# Editing a minibinder against a DUF2325 protein

The target is a DUF2325 domain-containing protein from Bacillaceae.

Target sequence: MANTLLVVGGNQDKTFKKMGDRFELKVLHHPGESKKSGNKKEYQTLINKADCVVVLKGAINRKSMIMVKEICKEQNKTIVYHQGRGVTGAIQSSLAYFEGLSA

Starting binder: SRARRLIRELARALKREPRTEITIEDGDGRVVLRSEFVSSQSQAVRERKVAALFETHDRYMRRGGVAIFISNPALSIYLMKQFLAWRRARQ

Predicted structure:
């Protein structure tokens, strides 16, 4: 059974999906820079599907971060704050680290 | 058991980094656990700290979710995968 991870922030959707394949995770992604009122329902739906939420702090606007944090509290979800905007580097480092454990 | 194996595996992985800090906050932003891992610690010490992280995460998940801060961003996804796996194994 694969866990579902929601990544909020950044704009490299294809990279996140590729990471999911390598880690046997289902990855959902939202850029977190949308500003419209409809975003709350969108976040509620995505967070409900997720087992865990990762927020790219350097690549998310404040309104979205506050909203995601409140929804995670309401839905009893774990939120992990990732520092900075460099999602490609973090993904590559995670893959290399995971592959080193597998070797 | 699988749960105990996950504790040992994460503890071993954390040795690979010179230093890692992991902080868990409850749903109100209050720090409920802060753990520091350094490579000079014994495996037994790391395992006890990992067990405390896993148990605290599970305990506070039922009370409005948790926020986790990890000092090494390269570990974020791996750690979350391990937290979720341990919680399932403990069912």
């Amino acid at each position: 059974m694969a866990n579902t991870l929601l990544v909020v922030g950044g704009n490299q959707d294809k990279t996140f999906k590729k990471m999911g394949d390598r880690f046997e995770l289902k990855v959902l992604h939202h850029p977190g820079e949308s500003k419209k009122s409809g975003n709350k329902k969108e976040y509620q739906t995505l967070i409900n599907k997720a087992d865990c939420v990762v927020v790219l702090k350097g690549a998310i606007n404040r309104k979205s971060m506050i909203m995601v944090k409140e929804i995670c509290k309401e839905q009893n979800k774990t939120i992990v704050y990732h520092q900075g905007r460099g999602v490609t580097g973090a993904i590559q480092s995670s893959l290399a680290y995971f592959e080193g454990l597998s070797a | 058991s699988r749960a105990r194996r996950l504790i040992r595996e994460l503890a071993r992985a954390l040795k690979r980094e010179p230093r890692t800090e992991i902080t868990i906050e409850d749903g109100d932003g209050r720090v409920v656990l802060r753990s520091e891992f350094v490579s000079s610690q014994s495996q037994a010490v790391r395992e006890r700290k990992v067990a405390a992280l896993f148990e605290t995460h599970d305990r506070y998940m039922r009370r409005g979710g948790v926020a986790i801060f990890i000092s090494n961003p390269a570990l974020s996804i791996y750690l979350m995968k391990q937290f979720l796996a341990w919680r399932r194994a403990r069912q």

All structures and rankings here come from computation, and none reflects a measured affinity.

## Arg16Trp/Ile77Phe

Binder loop residue Arg16 touches target Leu101, and Ile77, in the binder's third helix, touches target Met19. How do two aromatic replacements fare?

Result: The mutant ranks better and becomes the parent, the design that receives further edits. Trp16 meets target Tyr97, while Phe77 reaches target Leu5 and Val7 as well as Met19. The larger ring may fill this hydrophobic patch more fully, though either edit could be responsible.

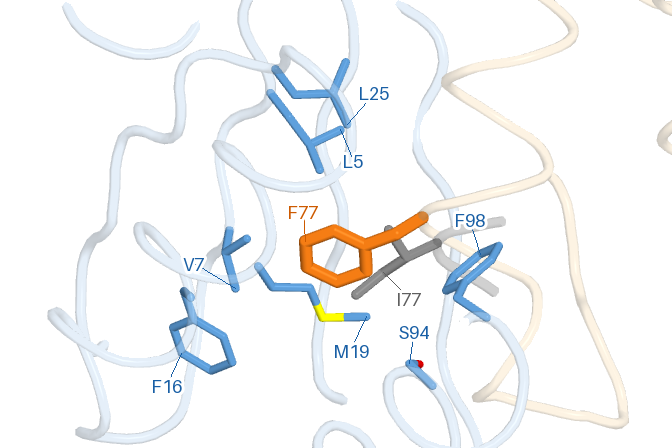
Ile77Phe near target Leu5, Val7 and Met19, with the old side chain gray, the new one orange and target residues blue. Each close-up shows one of several predicted models, with close polar atoms joined by dashes; the text follows the consensus of the predictions, so the two can differ.

## Val31Pro/Phe69His

Binder loop residue Val31 has no lasting target contact, while Phe69, on the binder's third strand, rests against target Tyr81. What do proline and histidine do?

Result: They are expected to hurt. His69 still meets that tyrosine, but its smaller, more polar ring may be a poorer partner. Pro31 stays off the interface and could strain its loop.

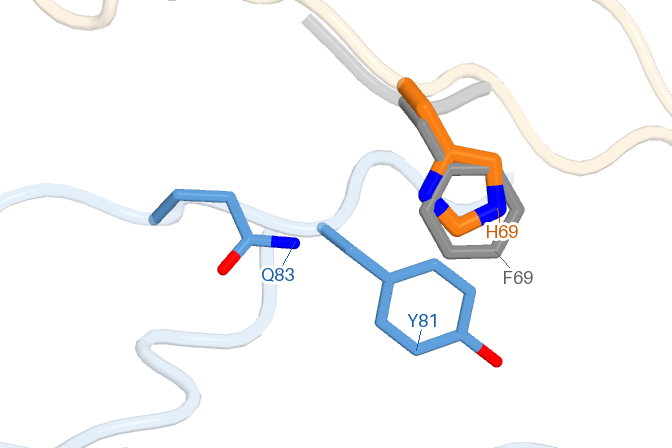
Phe69His beside target Tyr81 and Gln83.

## Ile68Val/Ser76Val

Binder strand residue Ile68 touches target Thr78 and Val80 and pairs its backbone with target Ile79 and Tyr81. Binder Ser76 grazes target Val80 and His82. Does valine suit both sites?

Result: This mutant ranks worse. Val68 keeps the backbone pairing but loses target Thr78, and Val76 reaches target Val54. Thinner strand packing or valine's low helix preference may outweigh that new contact.

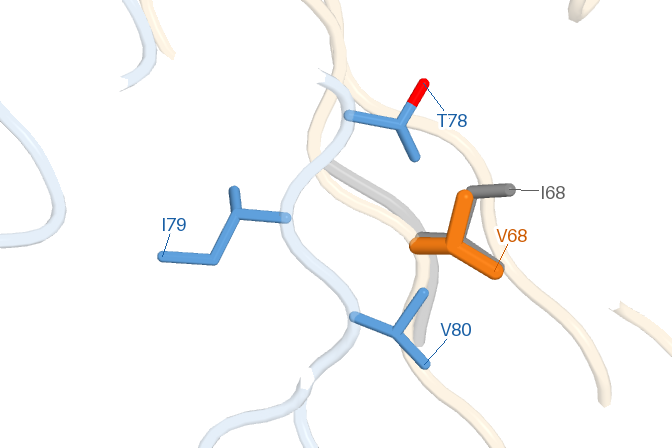
Ile68Val with target Thr78, Ile79 and Val80.

## Pro73Lys/Tyr78His

In the binder's third helix, Pro73 contacts target His82, and Tyr78 lies against target Phe23, Phe98 and Leu101. How do lysine and histidine compare?

Result: The pair ranks worse. Lys73 keeps proline's contacts, but His78 moves to target Ser93 and Tyr97. The pose shifts, and binder Ala13 and Trp16 lose target Tyr97. Histidine may be too small and polar for the patch that tyrosine covers.

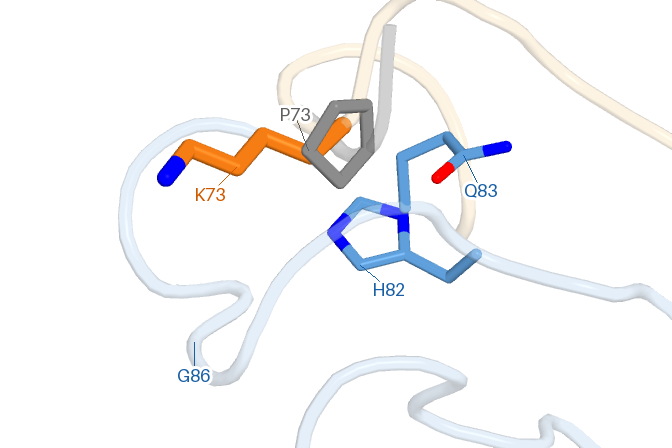
Pro73Lys near target His82 and Gln83, with the old binder laid onto the new pose.

## Ala13Met/Pro73Arg

Binder Ala13 touches target Tyr97, and binder Pro73 touches target His82, each also forming a backbone hydrogen bond. What happens with longer side chains?

Result: The edits are expected to hurt. Met13 reaches target Phe98 and Leu101, and Arg73 adds a hydrogen bond to the backbone of target Gln83, while binder Ile70 loses target Val80. The contacts offer no clear explanation, but proline may help shape the start of the helix.

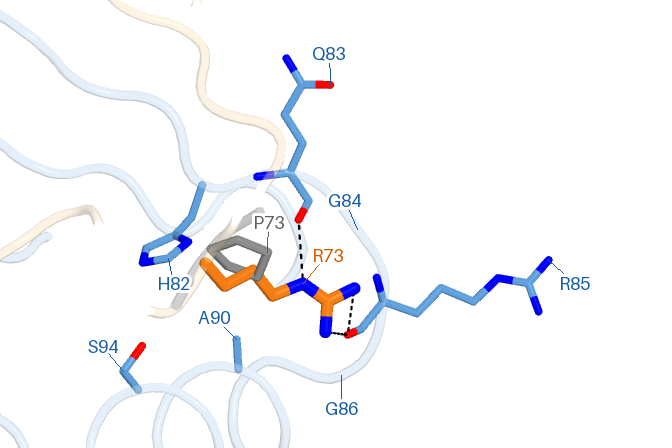
Pro73Arg near target His82, Gln83 and Arg85.

## Ser76Val/Phe77Ile

Binder Ser76 skims target Val80 and His82, while binder Phe77 covers target Leu5, Val7 and Met19. How does a pair of branched aliphatic residues rank?

Result: Worse than the parent. Val76 again finds target Val54, but Ile77 trades the ring's partners for target Phe23. Reduced coverage may matter, as may adjacent beta-branched residues in a helix.

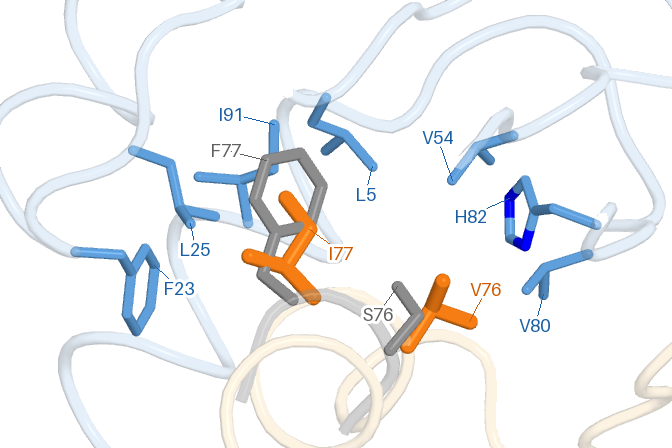
Ser76Val/Phe77Ile among target Leu5, Phe23, Val54 and His82.

## Ile68Val/Phe77Ile

Binder Ile68 leans on target Thr78 and Val80, and binder Phe77 on target Leu5, Val7 and Met19. What follows when both shrink?

Result: The mutant ranks worse. Of those side-chain partners, Val68 retains only Val80 and Ile77 only Leu5. Both sites seem to reward bulk, although neither edit is tested alone.

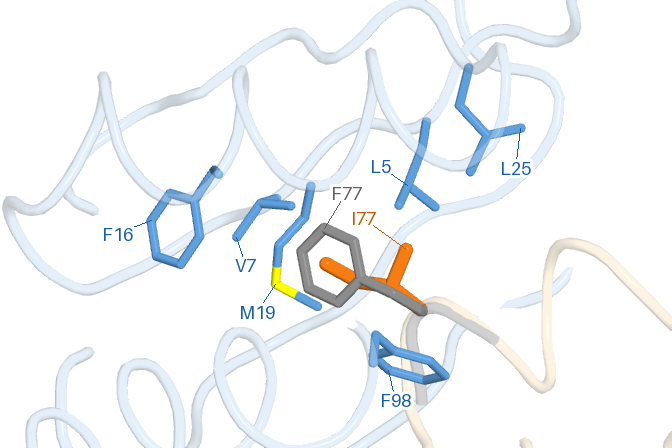
Phe77Ile with target Leu5, Val7 and Met19.

## Met61Val/Ala85Glu

Met61, in the binder's second helix, brushes target Asn76 and Thr78. Ala85, in its third, has no steady partner. Do valine and glutamate help or hurt?

Result: They are expected to help, and both pass into the parent. Val61 touches target Lys77, while Glu85 sits near target Glu24, a normally unfavorable pairing of like charges. The compact valine may fit better, but the contacts do not settle the cause.

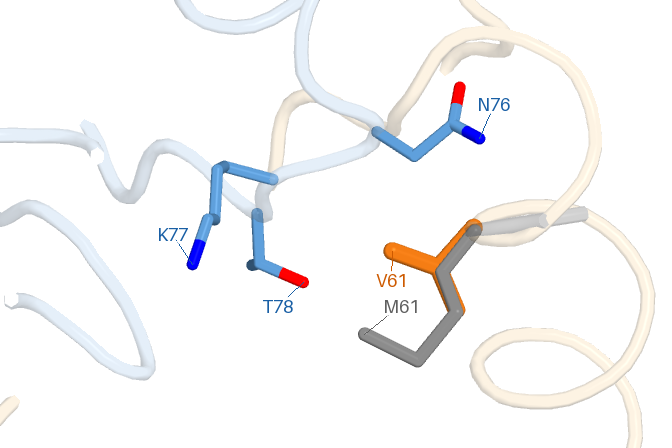
Met61Val beside target Asn76, Lys77 and Thr78.

## Gly27Asp/Asn72Trp

In the binder's loops, Gly27 lies at the edge of target Lys73, and Asn72 makes no regular contact. What comes of adding an acid and a large ring?

Result: The mutant ranks far worse. Asp27 forms a salt bridge with target Lys73, but binder Asp28 loses its own, and binder Gly64 loses its hydrogen bond to target Asn76. Trp72 reaches target Tyr97 and Phe98. The new contacts apparently cannot repay the disruption.

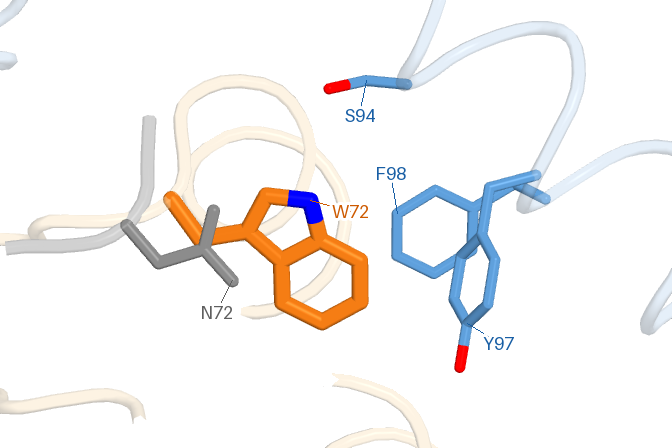
Asn72Trp near target Ser94, Tyr97 and Phe98.

## Ala67Gly/Leu84Asn

Binder strand residue Ala67 touches target Tyr81, and binder helix residue Leu84 touches target Asn3 and Asp51. How do glycine and asparagine fare?

Result: They rank worse, and both make only faint contact. Glycine may loosen the strand, while asparagine seems to give up leucine's packing without gaining a hydrogen bond from its polar neighbors.

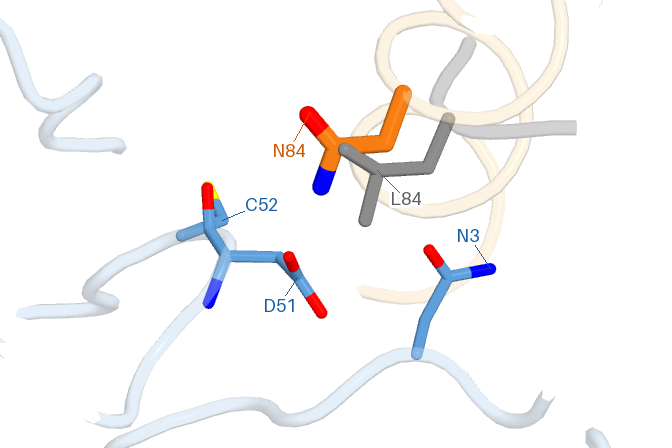
Leu84Asn beside target Asn3, Asp51 and Cys52.

## Val61Lys/Ile68Met

Binder Val61 contacts target Lys77, and binder Ile68 contacts target Thr78 and Val80. What if both become long and flexible?

Result: The change is expected to hurt. Lys61 hydrogen-bonds to target Asn76, but binder Gly64 loses its bond there and binder Asp28 loses its salt bridge. Met68 keeps only the backbone pairing, suggesting that isoleucine's shape matters beyond its size.

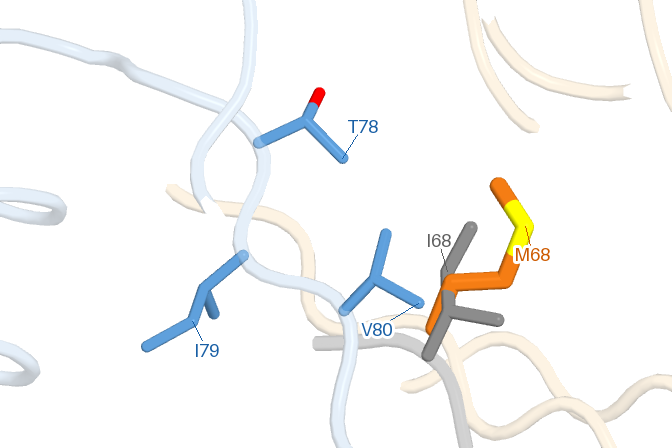
Ile68Met with target Thr78, Ile79 and Val80.

## Glu17Met/Gly65Arg

Binder Glu17 touches target Tyr97. In another loop, binder Gly65 passes lightly over target Cys72, Lys73, Asn76 and Lys77. How do methionine and arginine rank?

Result: Far worse. Met17 adds contact with target Phe98, but Arg65 puts a positive charge against target Lys73, whose salt bridge to binder Asp28 disappears. Repulsion and crowding are both plausible causes.

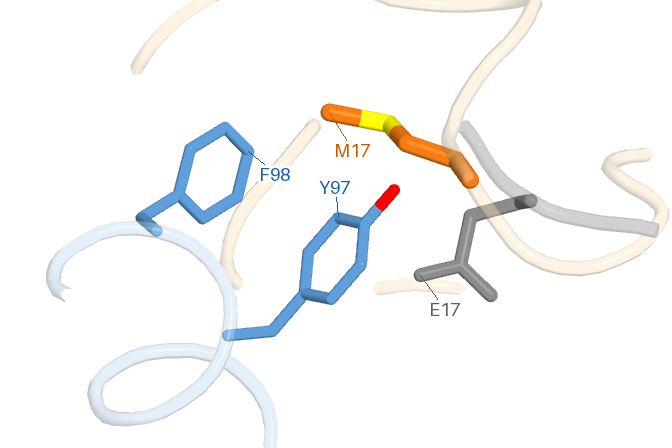
Glu17Met near target Tyr97 and Phe98, with the old binder laid onto the new pose.

## Glu17Phe/Gly65Lys

The parent still has Glu17 against target Tyr97 and Gly65 near target Lys73. What do phenylalanine and lysine do there?

Result: This mutant also ranks far worse. Its placement on the target is too uncertain to interpret contacts. A long, positive side chain at binder position 65 may again be the problem.

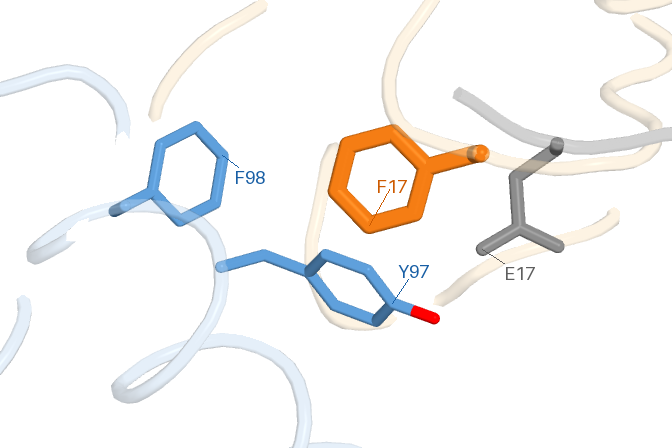
Glu17Phe with target Tyr97 and Phe98.

## Trp16Gly/Ser71Asn

Binder Trp16 rests on target Tyr97, while binder loop residue Ser71 has no persistent partner. What is the effect of removing the ring and adding an amide?

Result: The mutant ranks far better and becomes the parent. Neither new residue holds a target contact, but binder Ala13 regains packing with target Tyr97, and binder Phe77 gains target His82 and Ala90. The altered loops may let the helices settle differently, an indirect effect that cannot be assigned to either edit.

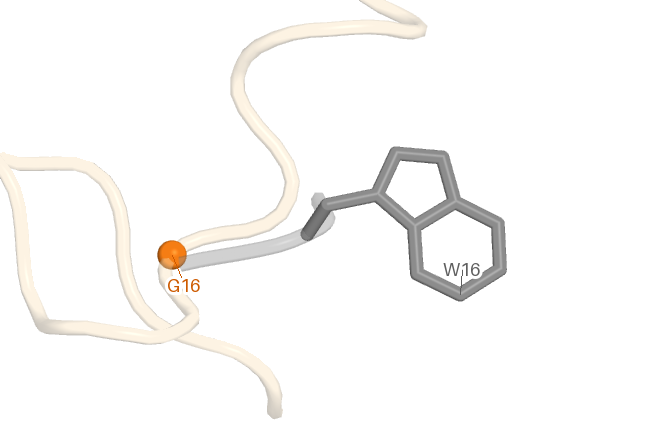
Trp16Gly, with the old binder laid onto the new pose and no target residue close enough to draw.

## Gly65Tyr/Arg88Leu

Binder Gly65 sits lightly beside target Cys72 and Lys73, and binder Arg88 hydrogen-bonds to the backbone of target Met1. How do two uncharged replacements fare?

Result: They are expected to hurt greatly. Tyr65 presses against target Cys72, Lys73 and Ile79, binder Asp28 loses its salt bridge, and Leu88 lacks arginine's hydrogen bond. Since tyrosine is neutral, bulk explains the mutants at position 65 more consistently than charge does.

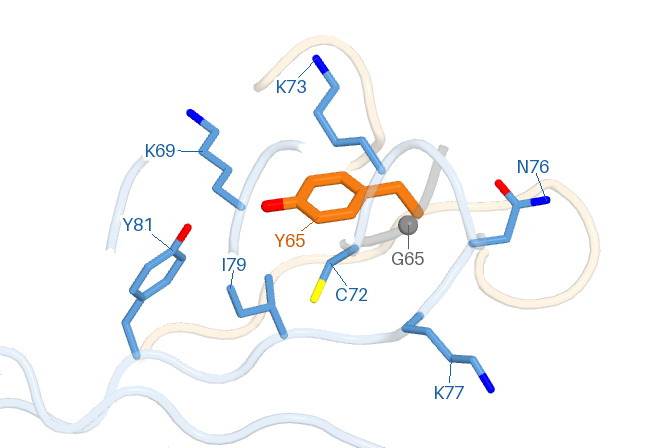
Gly65Tyr among target Cys72, Lys73 and Ile79.

## Ala13Leu/Lys81Met

Binder Ala13 touches target Tyr97. Binder Lys81 lies along target Phe23, Leu25 and Phe98 and hydrogen-bonds to the Phe23 backbone. Do leucine and methionine suit these surroundings?

Result: The pair ranks worse. Leu13 keeps its tyrosine partner, but Met81 loses the hydrogen bond and target Phe98. Lysine probably serves twice here, packing with its carbon chain and bonding with its amine.

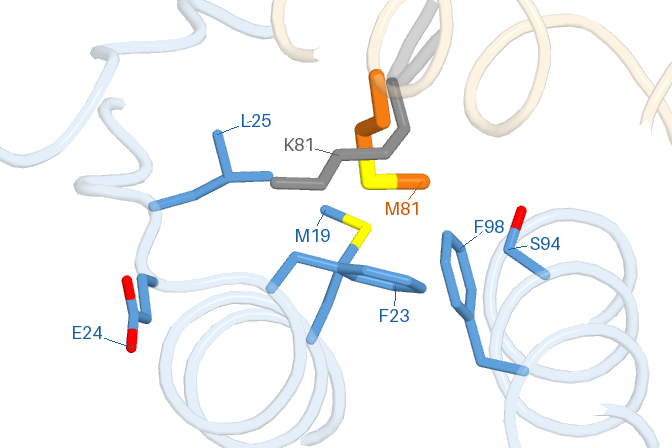
Lys81Met near target Phe23, Leu25 and Phe98.

## Phe77Ile/Tyr78Phe

Binder Phe77 now contacts target Met19, His82, Val87, Ala90 and Ile91, while binder Tyr78 contacts target Ser94, Tyr97, Phe98 and Leu101. What happens without the first one's ring and the second one's hydroxyl?

Result: The ranking is far worse. Ile77 retains only target Ile91, Phe78 keeps its hydrophobic partners, and both lose backbone hydrogen bonds to target Ser94. The emptier pocket at position 77 is the likelier cause, though the hydroxyl may also count.

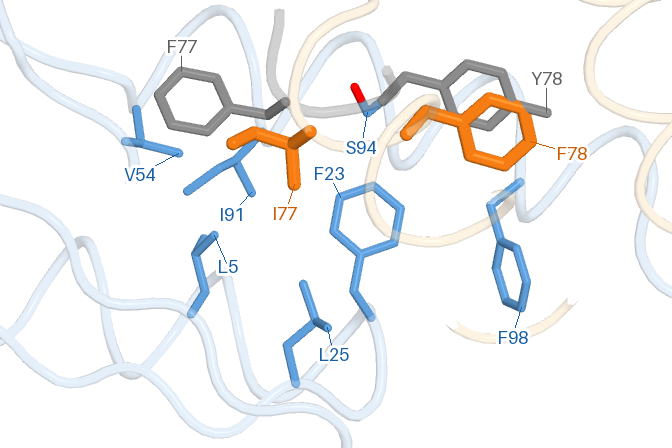
Phe77Ile/Tyr78Phe among target Ile91, Ser94 and Phe98.

## Ile68Val/Tyr78Arg

Binder Ile68 meets target Thr78 and Val80, and binder Tyr78 spans target Ser94, Tyr97, Phe98 and Leu101. How do valine and arginine compare?

Result: Together they rank far worse. Val68 again loses target Thr78, Arg78 keeps only target Tyr97, and neighboring Phe77 loses target His82 and Ala90. A charged side chain probably substitutes poorly for a ring on this largely nonpolar surface.

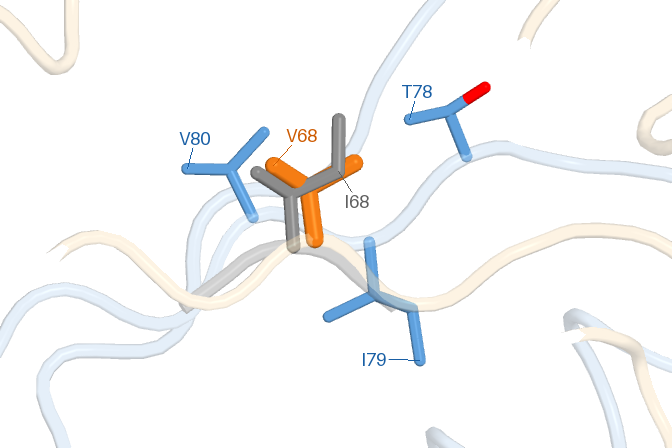
Ile68Val beside target Thr78, Ile79 and Val80.

## Arg16Gly/Met61Val/Ser71Asn/Ile77Phe/Ala85Glu

The best design carries these edits and ranks far better than the start, with a confidently predicted interface.

Final binder: SRARRLIRELARALKGEPRTEITIEDGDGRVVLRSEFVSSQSQAVRERKVAALFETHDRYVRRGGVAIFINNPALSFYLMKQFLEWRRARQ

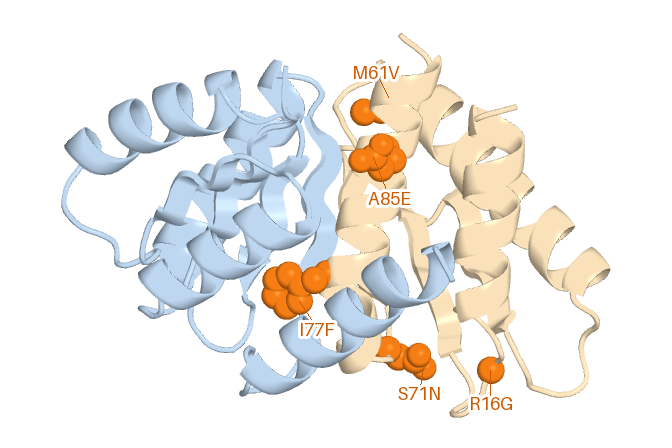
The whole final complex, with the target pale blue, the binder pale orange and side chains that differ from the start as orange spheres.

Because the edits come in pairs, preferences at single positions are inferences. The predictions favor a binder strand whose Val66 and Ile68 pair with the backbone of target Lys77, Ile79 and Tyr81. Isoleucine at 68 covers more of that strand than valine or methionine, while binder Ala67 and Phe69 meet target Tyr81.

They also favor a helix that covers the target's hydrophobic surface. Binder Phe77 reaches target Met19, Ala90 and Ile91, binder Tyr78 lies against target Tyr97 and Phe98, and binder Met80 meets target Leu5, Leu25 and Val54. Around them, the favored binder keeps proline at 73, a small polar serine at 76, lysine at 81 for both packing and hydrogen bonding, and leucine at 84.

In the binder's loops, the predictions favor Gly16 together with Asn71, and glycine at 65, which appears to leave room for the salt bridge from Asp28 to target Lys73. They disfavor bulk at 65, isoleucine in place of the ring at 77, histidine or arginine at 78, and new contacts gained at the expense of that salt bridge.